Substitutions in an antibody Fv against a C_GCAxxG_C_C family protein

The target was a C_GCAxxG_C_C family protein from Rhodospirillales, possibly a single domain of it. The site was a mostly helical surface with a short loop, rich in charged and polar side chains.

Target sequence: MSERIETAIEIFGPENCNCSQAVAVAFGEDVGMEKPMAMDVARGFGGGIGRFGLTCGAVTGALMILGLKVSKDEPDEKKAKAKAYEMAGEFRTKFEARHGTMECKSLVGIDLSTEEGKKLNDEKKITRTLCPDFVRTAAEILDDMV

Starting Fv: VH: QVQLQESGPGLVAPSQSLSITCTVSGFPLILNNVNWVRQPPGKGLEWLGMIWPAGRTSYNSALKSRLSISKDNSKSQVFLKMNSLHTDDTARYYCARTKGGETDYWGQGTTLTVSS VL: DIVLTQSPASLSASVGETVTITCRASGNIFNLLAWYQQKQGKSPQLLVYSGSKLADGVPSRFSGSGSGTQYSLKINSLQPEDFGSYYCQHLGAKSSTFGGGTKLEIK

Structure prediction before any mutation:
């Protein structure tokens, strides 16, 4: 297992990093993003964009890394945009093949934006149990692409 | 250490329903996908569907209207139900674990014969 | 849905030969492809996943390759225990499908 993959999983633990921060920090230096910037830029994407259950934070963190990778490799803006979208599509297809969706709410089976969902999550530790696998998947796909 | 075991009725009449249980050990269902696959006698493998860790399901589109997959995480059991059986549903039915994109452990399978 | 066309449907070969089985997908599957061996009366066993990654315990004479829509399983230096049936599988988000299978028989 790549050192970056294990780092993403370790960062996601109890040290207050969300999935997006964990992925962005673990891969950020390889694409020219230092840890403080990665923490800051990715902060709002936890819980499927601020706990609303939208796109999984591991996915949004990965897309930030892919965007920076493209910027390093492709100076032409039109080609850079086209390449970034192509890489996002490949990432999406691979992530969805493993987990069925990129939507946080669907991935974890609860709505964290509701009192019922938050209570159930606190009692059953649902995100703590499931989300490490989403971080691992995103990191594994990135390891092949970056 | 990882094991999957299918159990089902063996023989069922046409138009009736099938219920097969996959009992697993050595891994938690909350962290793993379980697939159902069947194989008619002398024929190839046919994917039926899967259940994701959080309980969502995906089904073979040609069979979706007749299939239902569910699970009980605390009992380590996955259930396959199929309605409106035909004789061409006669097959060996397998459950299999997928983790990390790798479908690495299969049950022995259980044979279903649909016959009047 | 992705359709997999596996070929040949049957193959006879001698011990020590090298054989190749192919699997063509109806669209790009991004290496989301696995290969299985199934011996008569037994459950399928995983050989290759992610297009080219060898499963634990599988002899190195097996190899998977390919990208896009074209994939292959190669068996170098065929052994007596290698005869049986082989299947490719695409693992997609909404569905999965198997190829039609290849029976490998020893001459």
């Amino acid at each position: 297992m790549s050192e970056r993959i294990e780092t993403a999983i370790e960062i996601f633990g109890p040290e207050n990093c969300n999935c997006s921060q964990a992925v962005a920090v673990a891969f950020g230096e390889d694409v020219g993003m230092e840890k403080p910037m990665a923490m800051d830029v990715a902060r709002g994407f936890g819980g499927g964009i601020g706990r609303f259950g939208l796109t999984c934070g591991a996915v949004t963190g990965a897309l930030m890394i892919l965007g920076l990778k493209v910027s390093k490799d492709e100076p032409d803006e039109k080609k850079a945009k086209a390449k970034a979208y192509e890489m996002a599509g490949e990432f999406r297809t691979k992530f969805e093949a493993r987990h069925g969706t990129m939507e946080c709410k669907s991935l974890v089976g609860i709505d964290l934006s509701t009192e019922e969902g938050k209570k159930l999550n606190d009692e059953k530790k649902i995100t703590r149990t499931l989300c490490p696998d989403f971080v691992r998947t995103a990191a594994e796909i990135l390891d092949d692409m970056v | 250490q990882v094991q999957l075991q299918e159990s089902g009725p063996g023989l069922v009449a046409p138009s009736q329903s099938l219920s097969i249980t996959c009992t697993v050990s050595g891994f938690p269902l909350i962290l793993n996908n379980v697939n159902w696959v069947r194989q008619p006698p002398g024929k190839g493998l046919e994917w039926l569907g899967m259940i994701w860790p959080a309980g969502r399901t995906s089904y073979n589109s040609a069979l979706k209207s007749r299939l239902s997959i569910s699970k009980d995480n605390s009992k380590s059991q996955v259930f396959l139900k199929m309605n409106s059986l035909h004789t061409d549903d006669t097959a060996r039915y397998y459950c299999a674990r997928t983790k990390g994109g790798e479908t690495d452990y299969w049950g022995q399978g259980t044979t279903l014969t649909v016959s009047s | 849905d992705i359709v997999l066309t596996q070929s040949p449907a049957s193959l006879s070969a001698s011990v020590g030969e090298t054989v190749t089985i192919t699997c063509r997908a109806s669209g790009n599957i991004f290496n989301l492809l696995a290969w299985y061996q199934q011996k008569q009366g037994k459950s399928p066993q995983l050989l290759v996943y992610s297009g080219s990654k060898l499963a634990d315990g599988v002899p190195s004479r097996f190899s998977g390759s390919g990208s896009g829509t074209q994939y292959s399983l190669k068996i170098n230096s065929l052994q007596p225990e290698d005869f049986g049936s082989y299947y490719c599988q695409h693992l997609g988000a909404k569905s999965s499908t198997f190829g039609g299978g290849t029976k490998l028989e020893i001459k």

All structures were modelled, and every effect on binding described here came from calculation rather than experiment. Binder residues carry HC (heavy chain) or LC (light chain), and unprefixed residues are the target's. Numbering runs sequentially along each chain, not by an antibody scheme. Each design was built on and compared with the template, meaning the best design up to that point.

1. LC Phe30Val changed a CDR-L1 ring that lay against Glu90 and Thr93. The substitution was computed to be unfavorable and was dropped. Valine touched Thr93 and Lys94 but no longer Glu90, so it was probably too short to cover the same stretch of helix.

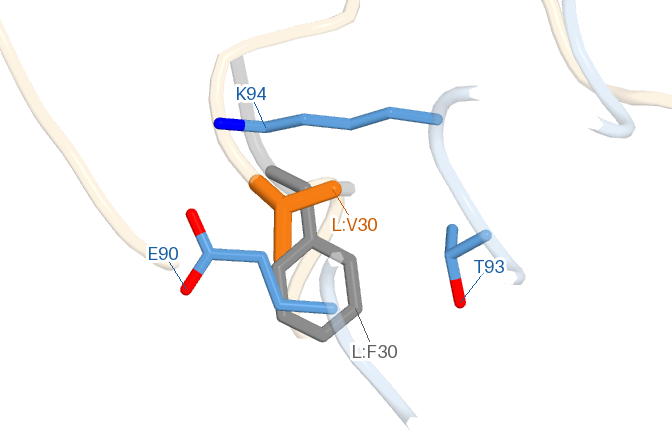
LC Phe30Val beside Glu90, Thr93 and Lys94, with the old side chain gray, the new one orange and target residues blue. Dashes in these pictures mark polar contacts in a single prediction; the text follows the consensus of the predictions, so the two can differ.

2. HC Arg56Gln + LC Leu32Ser + LC Gly92Tyr came next. The CDR-H2 arginine hydrogen-bonded to the backbones of His99 and Ser106, the leucine covered Thr93 and Ala97, and the glycine grazed Ala97. The set was computed to be strongly unfavorable. No reliable binding arrangement emerged, so lost hydrogen bonds, lost nonpolar contact and crowding all remained possible causes.

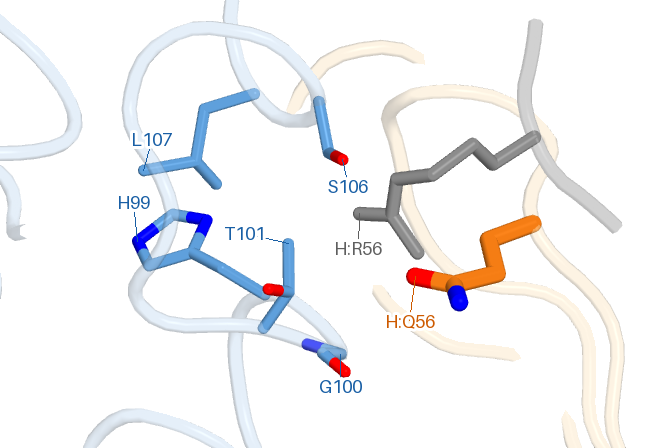
HC Arg56Gln with His99, Gly100, Thr101, Ser106 and Leu107.

3. HC Trp52Phe + LC Phe30Leu + LC Ala93Pro altered contacts in CDR-H2, CDR-L1 and CDR-L3. The tryptophan rested against Arg98, His99 and Gly100, the phenylalanine against Glu90 and Thr93, and the alanine against Glu96. Computed to be favorable, this design became the template. HC Phe52 retained His99 and Gly100, LC Leu30 kept both partners, and LC Pro93 added Thr93. A snugger fit was plausible, though no single substitution could be credited.

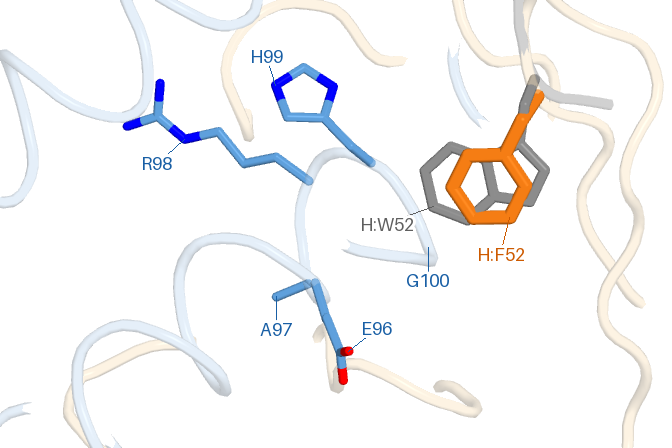
HC Trp52Phe with Glu96, Ala97, Arg98, His99 and Gly100.

4. HC Asn33Phe replaced a CDR-H1 side chain hydrogen-bonded to the Arg98 backbone. The effect was computed to be highly unfavorable, and the complex could not be modelled with confidence. A phenyl ring cannot make that bond and may also have been too bulky.

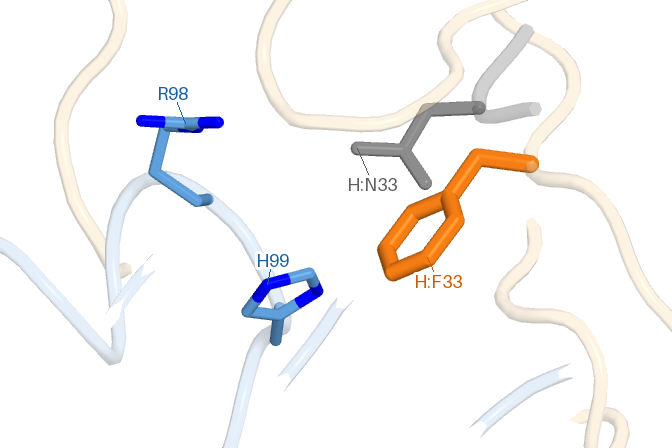
HC Asn33Phe near Arg98 and His99.

5. LC Pro93Leu exchanged the proline that sat against Thr93 and Glu96. This was computed to be very unfavorable, leaving the Fv's placement uncertain. Proline's compact ring may have suited the tight space or steadied CDR-L3 in a way leucine could not.

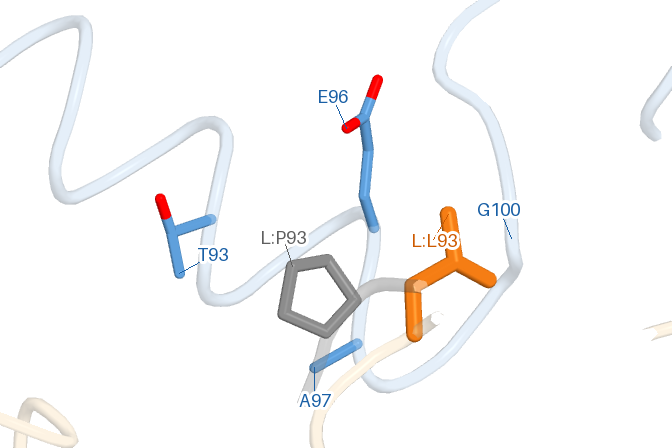
LC Pro93Leu with Thr93, Glu96, Ala97 and Gly100.

6. HC Ser58Arg lengthened a CDR-H2 residue that had no consistent contact with the target. It was computed to be favorable and joined the template. The arginine hydrogen-bonded to the Gly100 backbone, while HC Arg56 gave up its own bond and packing there. The longer side chain apparently reached the loop from a better position.

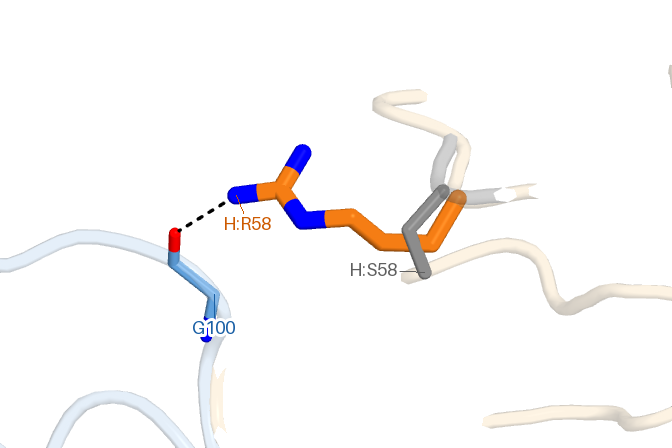
HC Ser58Arg beside the target's Gly100.

7. HC Leu31Ile + HC Lys99Gly + LC Gly92Asn involved a leucine lying against Thr129 and Leu130, a CDR-H3 lysine salt-bridged to Asp133, and the glycine near Ala97. Together they were computed to be strongly unfavorable, and no dependable complex was obtained. Removing the salt bridge was a likely contributor, but it was not tested alone.

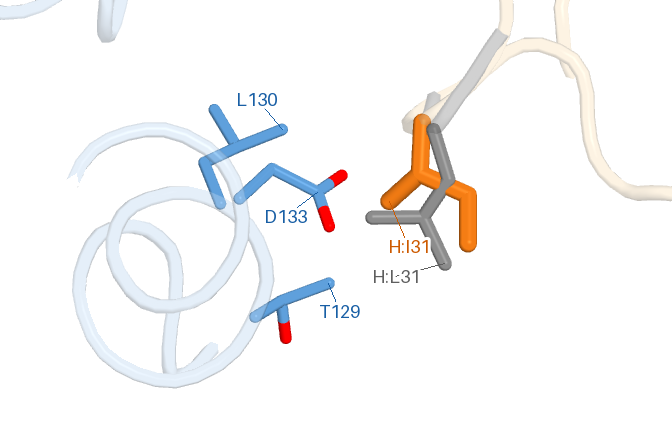
HC Leu31Ile with Thr129, Leu130 and Asp133.

8. HC Gly100Gln + HC Gly101Glu + LC Pro93Met replaced two CDR-H3 glycines that skimmed Arg98, and the proline, by then touching Thr93, Glu96 and Ala97. The result was computed to be markedly unfavorable. The glutamine found no lasting partner, and the glutamate paired with Arg98 but came close to Glu140. Methionine reached Arg92 while losing Ala97. Charge repulsion or altered loop shapes may have outweighed the new salt bridge.

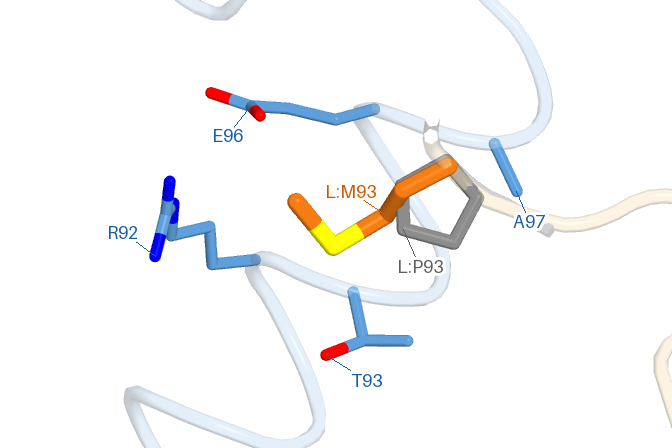
LC Pro93Met with Arg92, Thr93, Glu96 and Ala97.

9. HC Gly100Ile changed just one of those glycines at the edge of Arg98. It was computed to be unfavorable. Isoleucine did make fuller contact with Arg98, so the contacts did not explain the loss. CDR-H3 may have needed glycine's backbone freedom.

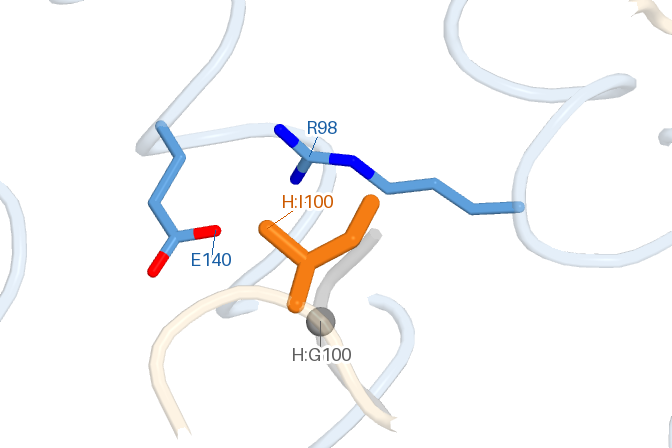
HC Gly100Ile near Arg98 and Glu140.

10. HC Arg56Ser + HC Gly100Arg + LC Leu32Tyr was applied where the arginine only brushed Gly100, Thr101 and Ser106, the glycine brushed Arg98, and the leucine met Lys94 and Ala97. The combination was computed to be very unfavorable. Tyrosine kept both contacts and added a hydrogen bond to the Lys94 backbone. However, the serine lost touch with the target and HC Arg100 pressed against Arg136, a probable source of repulsion.

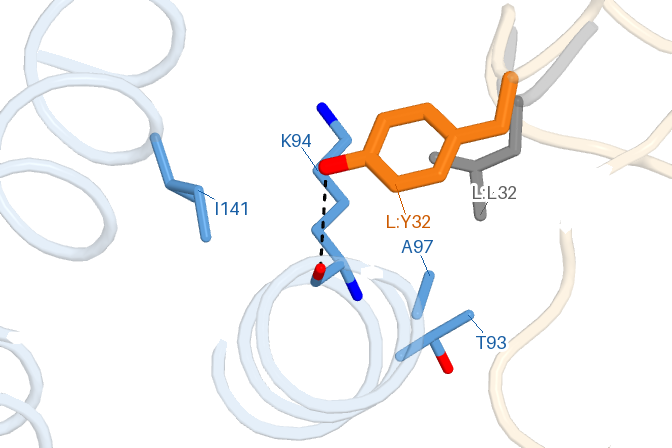
LC Leu32Tyr with Thr93, Lys94, Ala97 and Ile141.

11. HC Ala54Asn put an amide on a CDR-H2 residue that lightly touched the stretch from Ser106 to Gly109. The substitution was computed to be favorable and was carried forward. Asparagine hydrogen-bonded to the Ser106 backbone, which a methyl group cannot do, and this likely accounted for the gain.

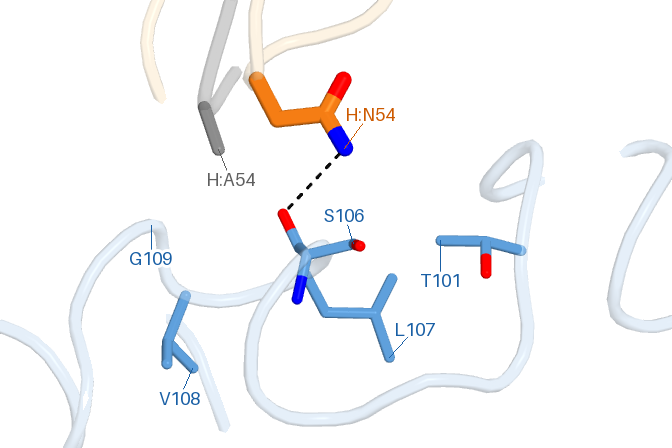
HC Ala54Asn with Thr101, Ser106, Leu107, Val108 and Gly109.

12. HC Leu31Gln + HC Phe52Asn + HC Arg58Leu changed the leucine on Thr129 and Leu130, the ring spanning Arg98 to Gly100, and the arginine bonded to Gly100. This design was computed to be heavily unfavorable. Glutamine bonded to the Thr129 backbone but left Leu130, asparagine scarcely reached His99, and HC Leu58 was out of contact. The HC Lys99 salt bridge to Asp133 also disappeared. One new bond apparently could not offset these losses.

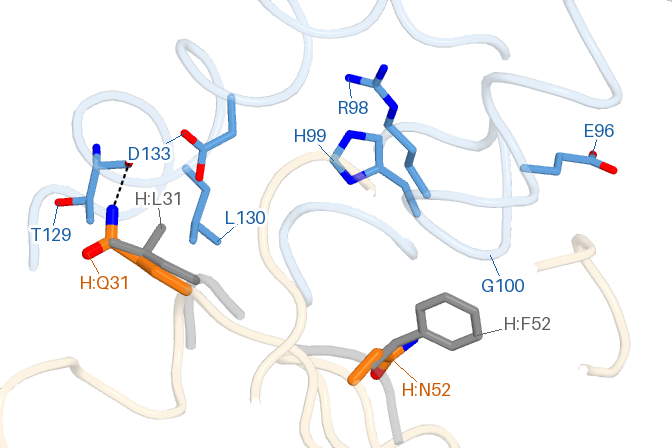
HC Leu31Gln and HC Phe52Asn with Glu96, Arg98, His99, Gly100, Thr129, Leu130 and Asp133.

13. HC Arg56Thr + HC Arg58Gly + LC Gly92Asp removed the arginines hydrogen-bonded to Ser106 and the Gly100 backbone, along with the glycine beside Ala97. The outcome was computed to be strongly unfavorable. None of the new residues held a contact, and LC Pro93 slipped off Thr93. The shorter CDR-H2 residues presumably could not span the gap.

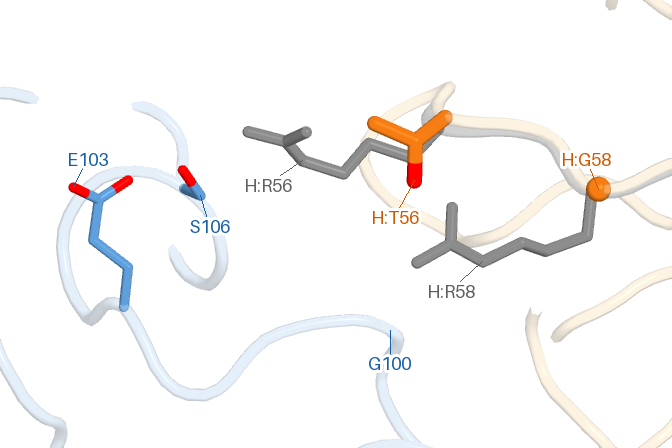
HC Arg56Thr and HC Arg58Gly with Gly100, Glu103 and Ser106.

14. HC Phe52Thr + HC Gly101Glu + LC Leu91Lys altered the ring over Arg98, His99 and Gly100, a glycine grazing Arg98, and a leucine grazing Ala97. It was computed to be unfavorable by a wide margin. Threonine barely reached His99, glutamate again paired with Arg98, and lysine stayed marginal. HC Asn54 gained a bond to the Leu107 backbone, but HC Leu31 lost Leu130 and HC Lys99 lost Asp133. Losing the ring may have loosened the surrounding fit.

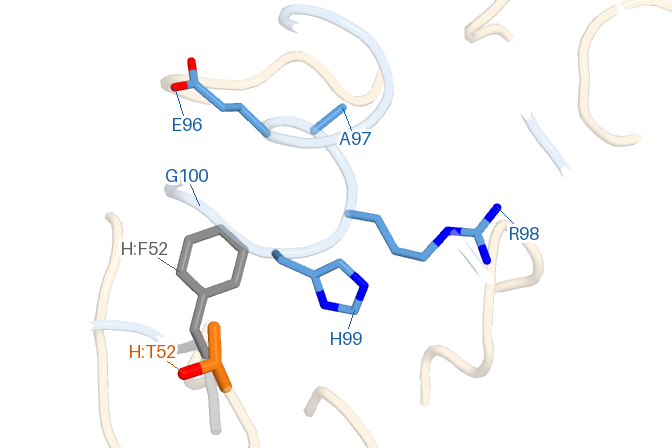
HC Phe52Thr with Glu96, Ala97, Arg98, His99 and Gly100.

15. HC Gly101Tyr + LC Leu30Ile + LC Gly92Phe replaced the glycines bordering Arg98 and Ala97, plus the leucine on Glu90 and Thr93. The set was computed to be sharply unfavorable. Tyrosine contacted Lys94 and Arg98 and bonded to the Lys94 backbone. Isoleucine added packing and a backbone hydrogen bond with Lys94, and phenylalanine met Thr93. Yet the Asp133 salt bridge vanished, suggesting that the added bulk had displaced the Fv.

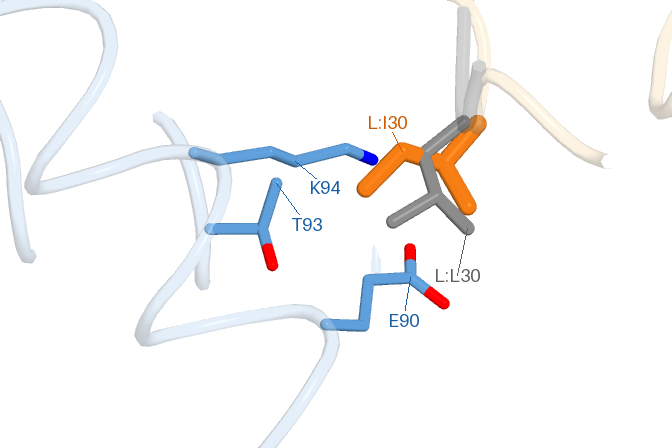
LC Leu30Ile with Glu90, Thr93 and Lys94.

16. HC Pro53Ala + HC Thr57Ile + HC Glu102Lys changed CDR-H2 and CDR-H3 residues that had no persistent target contact. This design was computed to be favorable and became the template. The new residues also stayed clear of the target, but HC Asn54 moved its backbone bond from Ser106 to His99, and HC Arg56 settled against Gly100 again. The benefit was presumably indirect, through loop shape or charge, and could not be assigned to one substitution.

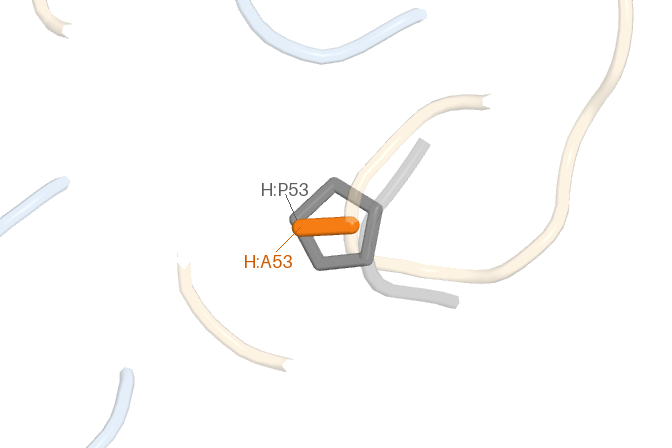
HC Pro53Ala, with no target residue close enough to draw.

Design 16 was the best overall, with a confidently modelled interface and predicted binding far better than that of the starting Fv. It carried HC Trp52Phe + Pro53Ala + Ala54Asn + Thr57Ile + Ser58Arg + Glu102Lys and LC Phe30Leu + Ala93Pro.

Final Fv: VH: QVQLQESGPGLVAPSQSLSITCTVSGFPLILNNVNWVRQPPGKGLEWLGMIFANGRIRYNSALKSRLSISKDNSKSQVFLKMNSLHTDDTARYYCARTKGGKTDYWGQGTTLTVSS VL: DIVLTQSPASLSASVGETVTITCRASGNILNLLAWYQQKQGKSPQLLVYSGSKLADGVPSRFSGSGSGTQYSLKINSLQPEDFGSYYCQHLGPKSSTFGGGTKLEIK

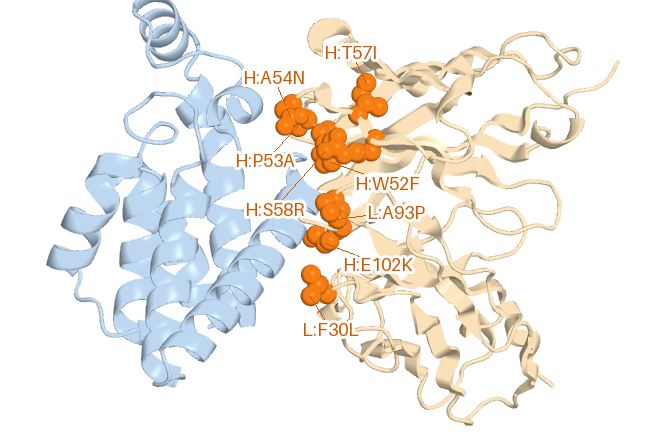
The final complex, with the target pale blue, the binder pale orange and side chains that differ from the start as orange spheres.

The predictions favored hydrogen-bond donors facing the target's exposed backbone: HC Asn33 at Arg98, HC Asn54 at His99 and HC Arg58 at Gly100, with HC Arg56 reaching Ser106. An aromatic ring at HC 52 covered Arg98 to Gly100. Along the helix from Glu90 to Ala97, the preferred design placed moderately sized nonpolar residues, LC Leu30, LC Leu32 and LC Pro93, while HC Leu31 met Leu130. Positive charges complemented the acidic residues, HC Lys99 at Asp133 and LC Lys53 at Asp144, although the latter was never varied.

The predictions argued against a short side chain at LC 30, a ring at HC 33, and replacing LC Pro93 or HC Gly100. On the weaker evidence of combined substitutions, they also disfavored shrinking HC 52, 56 or 58, enlarging HC Gly101 or LC Gly92, and placing like charges near Arg136 or Glu140. Every design that lost the Asp133 salt bridge was predicted to bind much worse, whatever contacts it gained.